Designing a nanobody against a bacterial YdhG-like protein

A glycine sits just past the end of a helix in the target, a bacterial YdhG-like domain-containing protein. Having no side chain, it leaves its backbone open to an approaching binder, here a nanobody. Every structure and outcome below is computed rather than measured, with binding predicted from a model's assessment of the interface.

Target sequence: MAAPKTQQTDEDPQALIDGIGDERKRDDADRLLRLMAEATGEPPKRWGPTMIGFGSFHYRYASGHEGDTMKVGFAPRKTALTLYGLQGHARSAELLSGLGKHTLGKGCVYIKRLDDVDTDVLRELIAHAHAEAEGSLDSHA

Starting nanobody: QLQLVESGGGLVQAGGSMRLSCAASRNIDDYAMGWHRQAPGKQRELVAKIVRDRTYYADSVKGRFTISRDNTKNTVYLQMNSLKVEDTAVYYCAAFSLKTLKQYWGQGTQVTVSS

This is the structural model for those sequences.
């Protein structure tokens, strides 16, 4: 994910989650926050008004456009959790096939309820993506 | 309040080996543990991290450095082999609580690699 330049901020990631009115969605977002922190060993950081990221890297495209982005992360959205950075790595397709109920967008994974997915598979998917995050973009630097 | 104390640093010849230790003041089971380093005039950089049974290394140290932990001693280690002058830095132990999401740092230990 590189298109819009979303900046890392010092805003509290927990505050974004605590502001979710729906209790089940808030609980799922909190569980995902903890799962991503455990899988990556990274402190969560806010990225723009809606996203929470774990780790960061600098990219530079052949066009000369450059910036920083998160390695993996998520945004709690009204209809689903949107997970970033989980596609396009060596084991992404394999791990997604065993994940459970989800849908795919351009570079993102949508999960409506964490009870619908295998959390051990999700943990491994996140850990793998985090470890591999710079590989594909570094080939353009 | 978690306290981290590094030891094992010092002067070593290029090509040599050194082992750093980081003693934690409490149980480290629920922490991601790591080593960072800062050379004079440089930004602090991650060297190695261990999260549960997963390890991560900076490209500059892969194959030469090994992070490990002994939870019975609340201690994390960095085994450094094939040392280069470029490895000269202050090395910091870091702990990130997986429960509270707080980050803790040690005071640092100097490693100097001479040619």
């Amino acid at each position: 994910m590189a298109a819009p330049k979303t900046q890392q901020t010092d805003e509290d990631p927990q505050a974004l989650i605590d502001g979710i009115g729906d209790e089940r969605k808030r609980d799922d977002a909190d569980r995902l926050l903890r799962l991503m922190a455990e899988a990556t060993g990274e402190p969560p950081k806010r990225w723009g008004p809606t996203m929470i990221g774990f780790g960061s890297f600098h990219y530079r495209y052949a066009s000369g456009h450059e910036g920083d982005t998160m390695k993996v992360g998520f945004a709690p959205r009204k209809t689903a959790l949107t997970l970033y950075g989980l596609q396009g790595h060596a084991r992404s397709a394999e791990l997604l096939s065993g994940l459970g109920k989800h849908t795919l967008g351009k570079g993102c994974v949508y999960i409506k309820r964490l009870d619908d997915v295998d959390t051990d598979v999700l943990r491994e998917l996140i850990a793998h993506a985090h470890a591999e995050a710079e590989g594909s973009l570094d080939s353009h630097a | 309040q978690l306290q981290l104390v590094e030891s094992g640093g010092g002067l070593v010849q290029a090509g040599g080996s050194m082992r750093l230790s980081c003693a934690a003041s409490r149980n480290i089971d629920d922490y991601a543990m790591g080593w960072h380093r800062q050379a004079p005039g440089k930004q602090r950089e991650l060297v190695a991290k261990i999260v549960r049974d997963r390890t991560y290394y900076a490209d500059s140290v892969k194959g030469r450095f090994t992070i490990s932990r002994d939870n019975t001693k609340n201690t994390v280690y960095l085994q450094m082999n094939s040392l280069k002058v470029e490895d000269t830095a202050v090395y910091y132990c870091a702990a990130f609580s997986l429960k509270t999401l707080k980050q803790y740092w040690g005071q640092g230990t100097q490693v100097t690699v001479s040619s």

Numbering runs sequentially along each chain and follows no antibody scheme. The glycine is target G41, which begins a loop continuing through E42, P43 and P44. In the starting binder, A32 of CDR1, K49 and V51 of CDR2, and F96 of CDR3 all lie against it. Binder K49 and R52 form salt bridges with target E42 and E38, respectively, while binder Y56 reaches H130 and A131 on a second target helix. Each variant is made from, and compared with, the best design so far, called the incumbent.

The first variant carries F96L in CDR3 and is predicted to bind better. The phenylalanine spans target A37 and the loop from G41 to P44, whereas the leucine touches only E42 and P43. Binder V51 gains contact with target E38, and binder K49 loses its hydrogen bond to the G41 backbone. A smaller hydrophobic side chain may fit this loop more comfortably than a rigid ring, even while covering less of it. This variant becomes the incumbent.

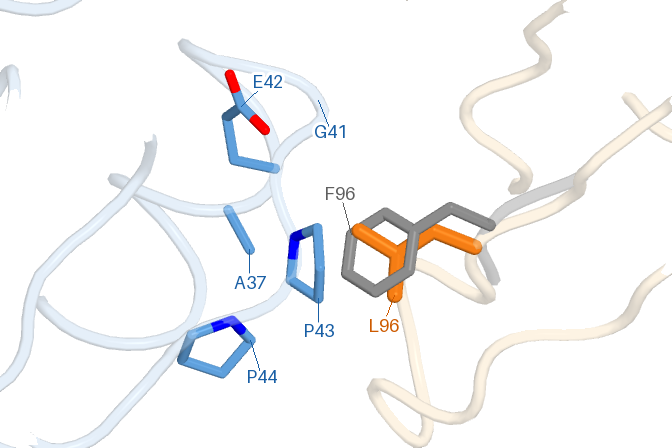
F96L beside target A37 and G41 to P44, with the old side chain in gray, the new one in orange and target residues in blue. Dashes in these pictures mark polar contacts in a single prediction; the text goes by what most predictions agree on, which may be fewer bonds.

With L101W, also in CDR3, predicted binding is worse. The tryptophan keeps the leucine's contacts with target L33 and P44 and adds R34 and A37. However, the binder shifts, and its K49 loses the salt bridge to target E42 while its Y56 loses a hydrogen bond to the A39 backbone. The extra bulk seems to buy local packing at the expense of polar contacts elsewhere, so L101 stays.

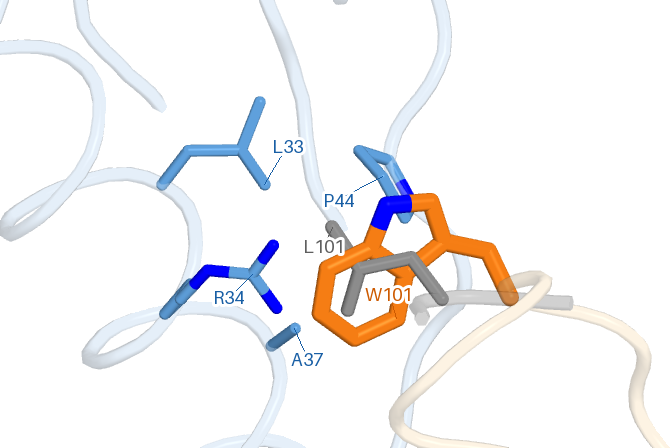
L101W with target L33, R34, A37 and P44.

Pairing D30N in CDR1 with K99A in CDR3 leaves predicted binding about the same. Position 30 has no stable contact with the target in either form. Position 99 hydrogen-bonds to target R34 through its own backbone, which alanine can do as well as lysine. The incumbent is unchanged.

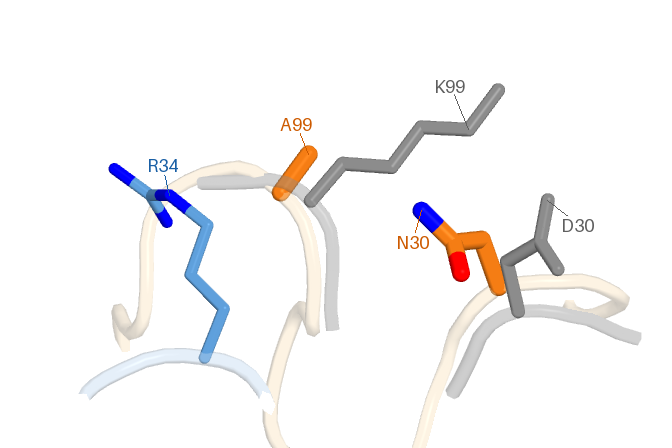
K99A and D30N, shown with target R34.

The next variant combines K99A with Q103R, both in CDR3, and is predicted to bind far better. Where the glutamine only grazes target P43, the arginine lies against E42 and P43, forms a salt bridge with E42 and hydrogen-bonds to the G41 backbone. Arginine suits such a loop, since its long stem can rest on proline while its charged tip serves both a carboxylate and a backbone oxygen.

The binder also settles into a new position. Its K49 leaves target G41 and E42 and bonds to the A39 backbone, its framework L46 meets target A131, and its A99 no longer bonds to target R34. The contacts suggest R103 as the main contributor, although this pair of substitutions cannot establish that. Both are carried forward with F96L in the new incumbent.

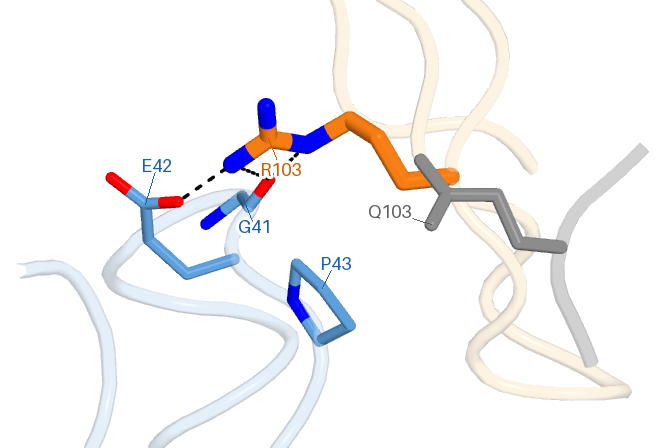
Q103R beside target G41, E42 and P43.

V51Y in CDR2 makes predicted binding worse. Either side chain rests against target E38, but with tyrosine present, neighbouring binder R52 loses its salt bridge to that glutamate. Binder L101 and R103 also lose packing on target A37 and E42, respectively. The ring probably crowds a space that valine already fills adequately, and V51 is retained.

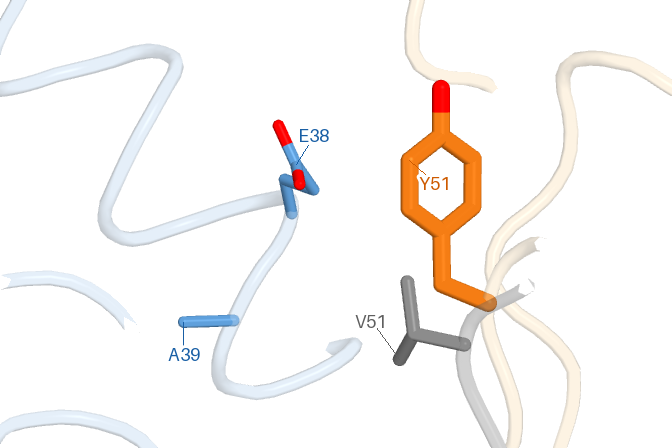
V51Y next to target E38 and A39.

A variant with Y57R in CDR2 and R103S in CDR3 is predicted to bind worse. Position 57 gives up only a glancing contact with target A131. Serine at 103 is short and uncharged, so it merely brushes target P43 and makes neither the G41 hydrogen bond nor the E42 salt bridge, and the binder shifts. Losing the arginine is the likelier cause, though Y57R may contribute. Neither substitution is kept.

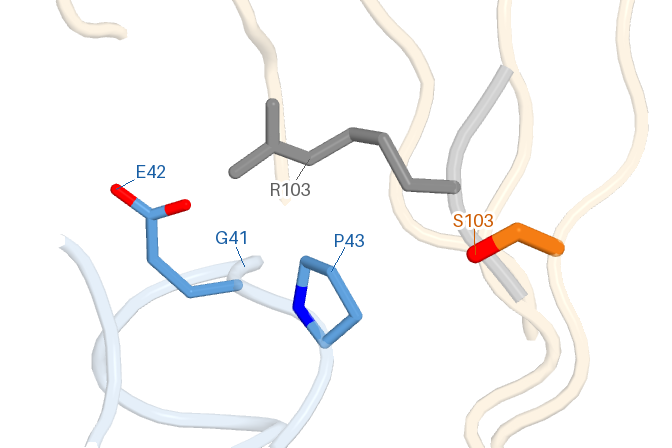
R103S with target G41, E42 and P43.

D53G in CDR2 makes no appreciable difference to predicted binding. Neither the aspartate nor the glycine holds a contact with the target, which shows that a residue can belong to a binding loop without being part of the interface. The incumbent stands.

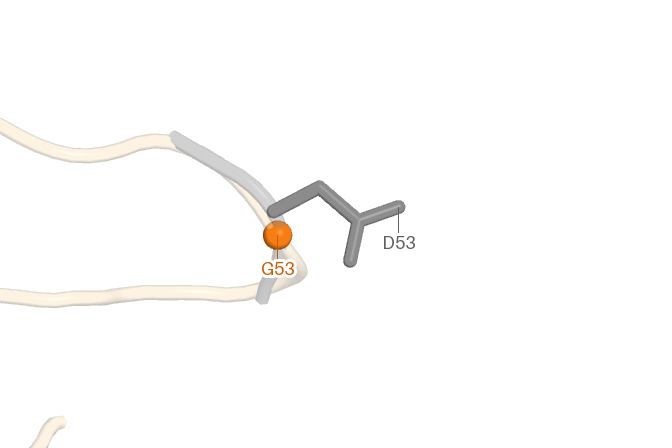
D53G, with no target residue near enough to be drawn.

After Y56V in CDR2, the nanobody is predicted to bind far worse. In the incumbent, this tyrosine lies along target E124, A127 and H128 and hydrogen-bonds to E124. Valine, which lacks both the reach and the hydroxyl, makes no lasting contact. The binder moves and its L46 comes away from target A131, suggesting that the tyrosine helps anchor it to the second helix. Y56 stays.

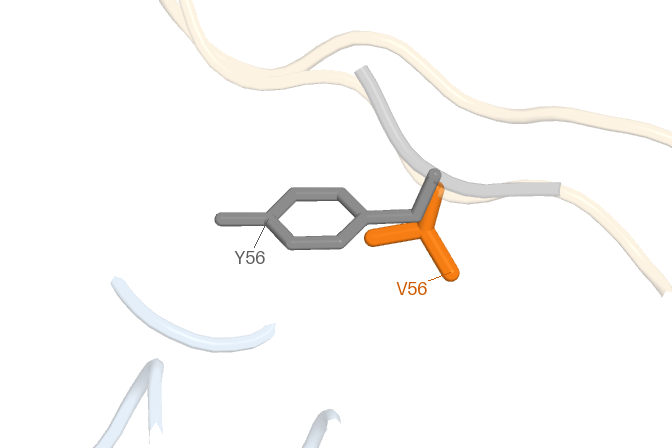
Y56V, with the old binder overlaid on the new pose and no target residue close enough to draw.

Combining Y56I with L96F, a return to the starting residue in CDR3, gives far worse predicted binding. The variant cannot be placed reliably on the target, so its contacts are unknown. It removes the tyrosine's hydrogen bond to target E124 and enlarges the leucine, which in the incumbent fits against target A37, G41, E42 and P43. Either change could be responsible, and both are dropped.

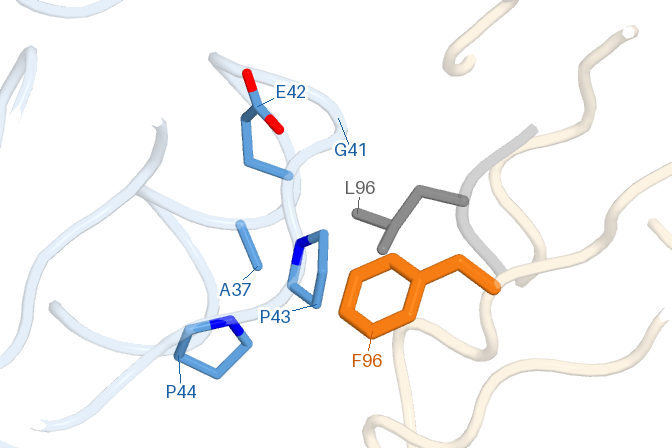
L96F with target A37 and G41 to P44.

K49M in CDR2 is predicted to bind far worse. The incumbent's lysine links the two target helices, donating hydrogen bonds to H130 and to the backbones of A39 and A127 while lying against T40, A127 and H130. Methionine is similar in length but has no amino group to make those bonds. No dependable binding arrangement emerges, plausibly because that polar link is gone, and K49 is kept.

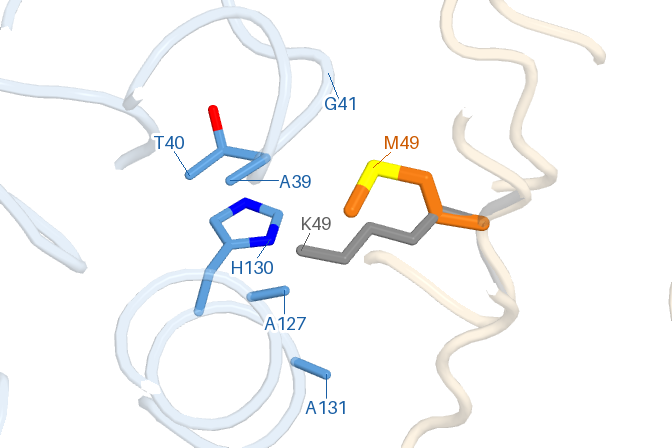
K49M overlaid on the earlier design's pose, among target A39, T40, G41, A127, H130 and A131.

For L96T together with L98Y, both in CDR3, the prediction is far worse binding. Threonine puts a shorter, more polar side chain where L96 meets the target loop, and tyrosine puts a larger one where L98 rests on target E38. The modelled complex is too uncertain to show which change matters more. Both leucines remain.

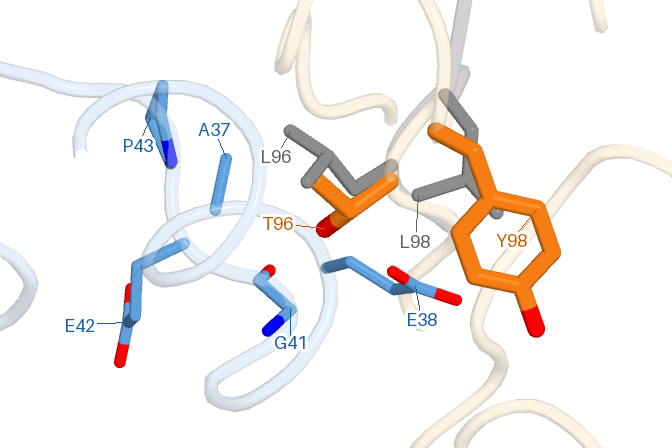
L96T and L98Y overlaid on the earlier design's pose, with target A37, E38 and G41 to P43.

The CDR3 substitution R103W leads to far worse predicted binding. Tryptophan offers plenty of surface, but it has no positive charge to pair with target E42 and little flexibility for reaching the G41 backbone. With no trustworthy placement for this variant, that explanation rests on the arginine's contacts alone. The incumbent keeps R103.

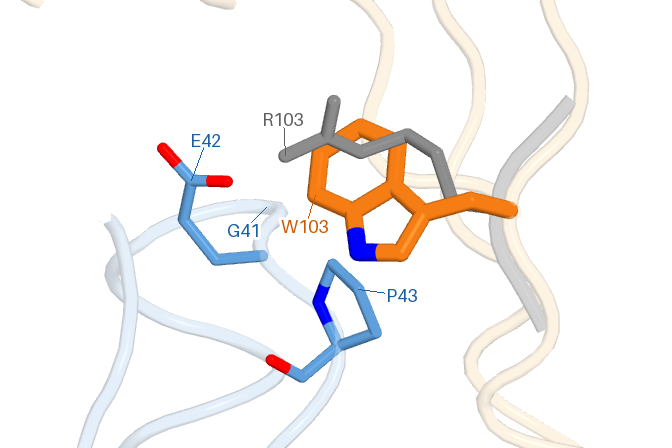
R103W overlaid on the earlier design's pose, beside target G41, E42 and P43.

Made on its own, L96F is predicted to bind far worse. Phenylalanine retains all the leucine's target partners and adds P44, yet the binder is displaced. Its L46 leaves target A131, and its K49 trades the bond to the A39 backbone for interactions with T40 and E42. Leucine is thus favored over phenylalanine in two backgrounds, perhaps because the ring keeps the rest of the binder from seating well. L96 stays.

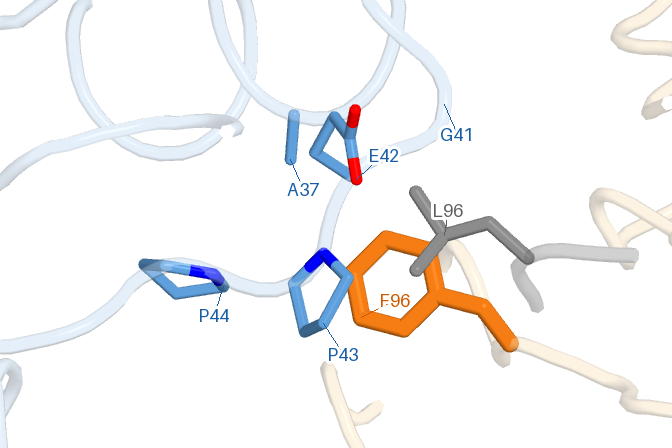
L96F against target A37, G41, E42, P43 and P44.

When L96Y is paired with L98K, predicted binding is far worse. Tyrosine at 96 may crowd the target loop as phenylalanine appears to. Lysine at 98 could in principle pair with target E38, which the leucine touches, but there is no reliable structure in which to check this or to separate the two effects. Neither is carried forward.

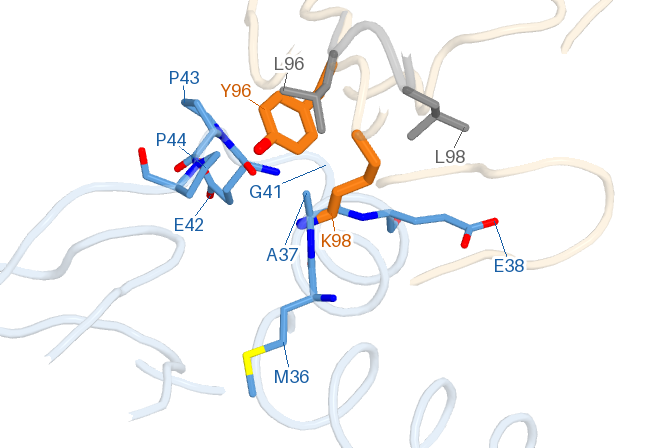
L98K and L96Y overlaid on the earlier design's pose, with target M36 to E38 and G41 to P44.

A variant carrying R103K in CDR3 is predicted to bind far worse. Lysine preserves the hydrogen bond to target G41, the salt bridge with E42 and the contact with P43, losing only the packing on E42. Farther away, binder K49 lets go of target A127, and binder L46 of target A131. The local contacts hardly explain so large a drop, though arginine's broad, flat tip may set a geometry that charge alone cannot. R103 is retained.

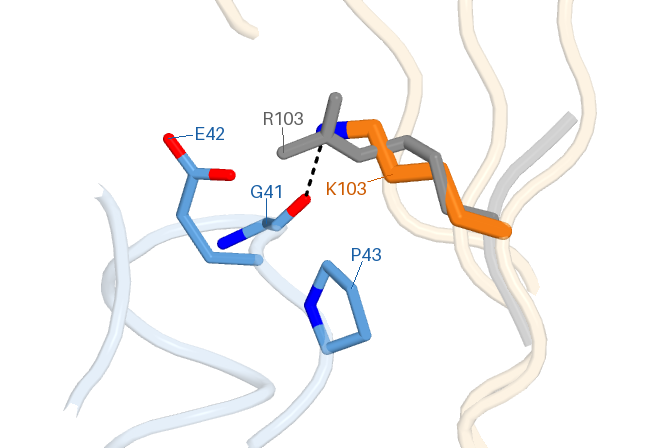
R103K with target G41, E42 and P43.

Together, the CDR2 substitutions R54E and Y56L make predicted binding far worse. The incumbent's R54 forms salt bridges with target E38 and E124, despite lying against the like-charged R123. Neither new side chain keeps a stable contact, and the binder shifts. Glutamate is presumably repelled by those acidic residues, while leucine cannot replace the tyrosine's hydrogen bond. Their shares of the loss are unknown, and both are discarded.

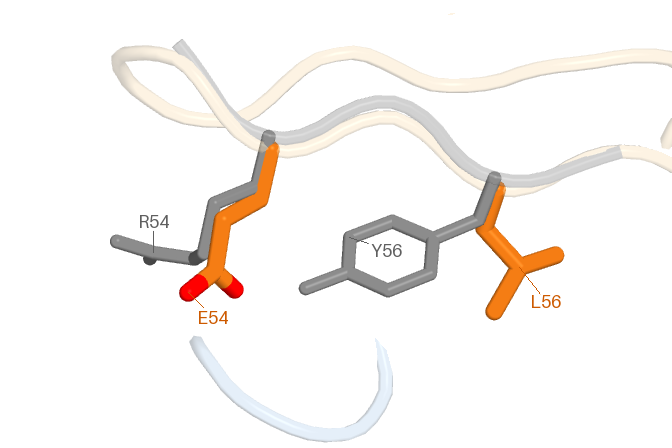
Y56L and R54E, with the old binder overlaid on the new pose and no target residue near enough to show.

With Y56A in CDR2 and L96G in CDR3, the nanobody is predicted to bind far worse. These substitutions strip away the side chains that meet target E124, A127 and H128 on one side and the G41 loop on the other. The variant has no well-defined position on the target, consistent with lost packing at either site or both. The incumbent is unchanged.

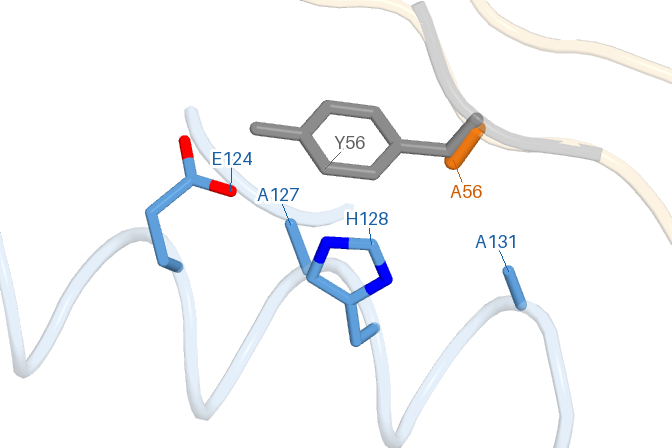
Y56A overlaid on the earlier design's pose, with target E124, A127, H128 and A131.

The best design overall carries F96L, K99A and Q103R, and it is predicted to bind far better than the starting nanobody.

Final sequence: QLQLVESGGGLVQAGGSMRLSCAASRNIDDYAMGWHRQAPGKQRELVAKIVRDRTYYADSVKGRFTISRDNTKNTVYLQMNSLKVEDTAVYYCAALSLATLKRYWGQGTQVTVSS

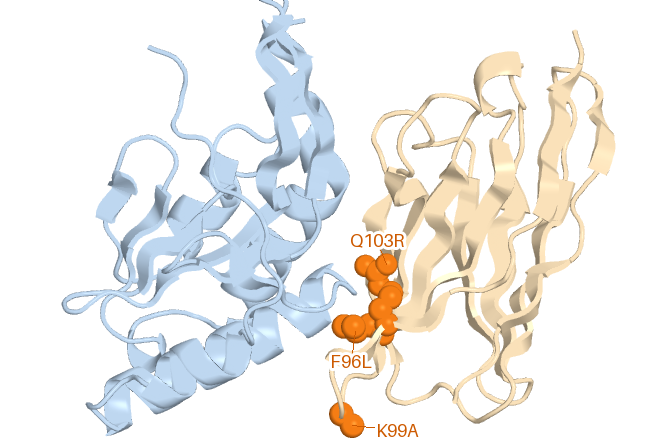
The whole final complex, with the target in pale blue, the binder in pale orange and the side chains that differ from the start as orange spheres.

The predictions favor a binder that holds the target's G41 loop and both neighbouring helices at once. At the loop, they favor leucine at binder position 96 for compact hydrophobic packing, and arginine at 103 to engage the G41 backbone, E42 and P43. Even lysine is a poor replacement for that arginine. At the helices, they favor lysine at binder position 49 to bond to target A39, A127 and H130, and tyrosine at 56 to lie along the second helix and bond to E124. Binder R52 and R54 complement the acidic target surface, although neither is tested alone, while positions 30, 53 and 99 appear tolerant of the changes tried.

The predictions argue against aromatic bulk at binder positions 51, 96 and 101, against shortening the side chain at 56, and against removing the charge at 49 or 103. A larger side chain can touch more of this target and still weaken predicted binding, so each substitution is best judged by what happens across the whole interface.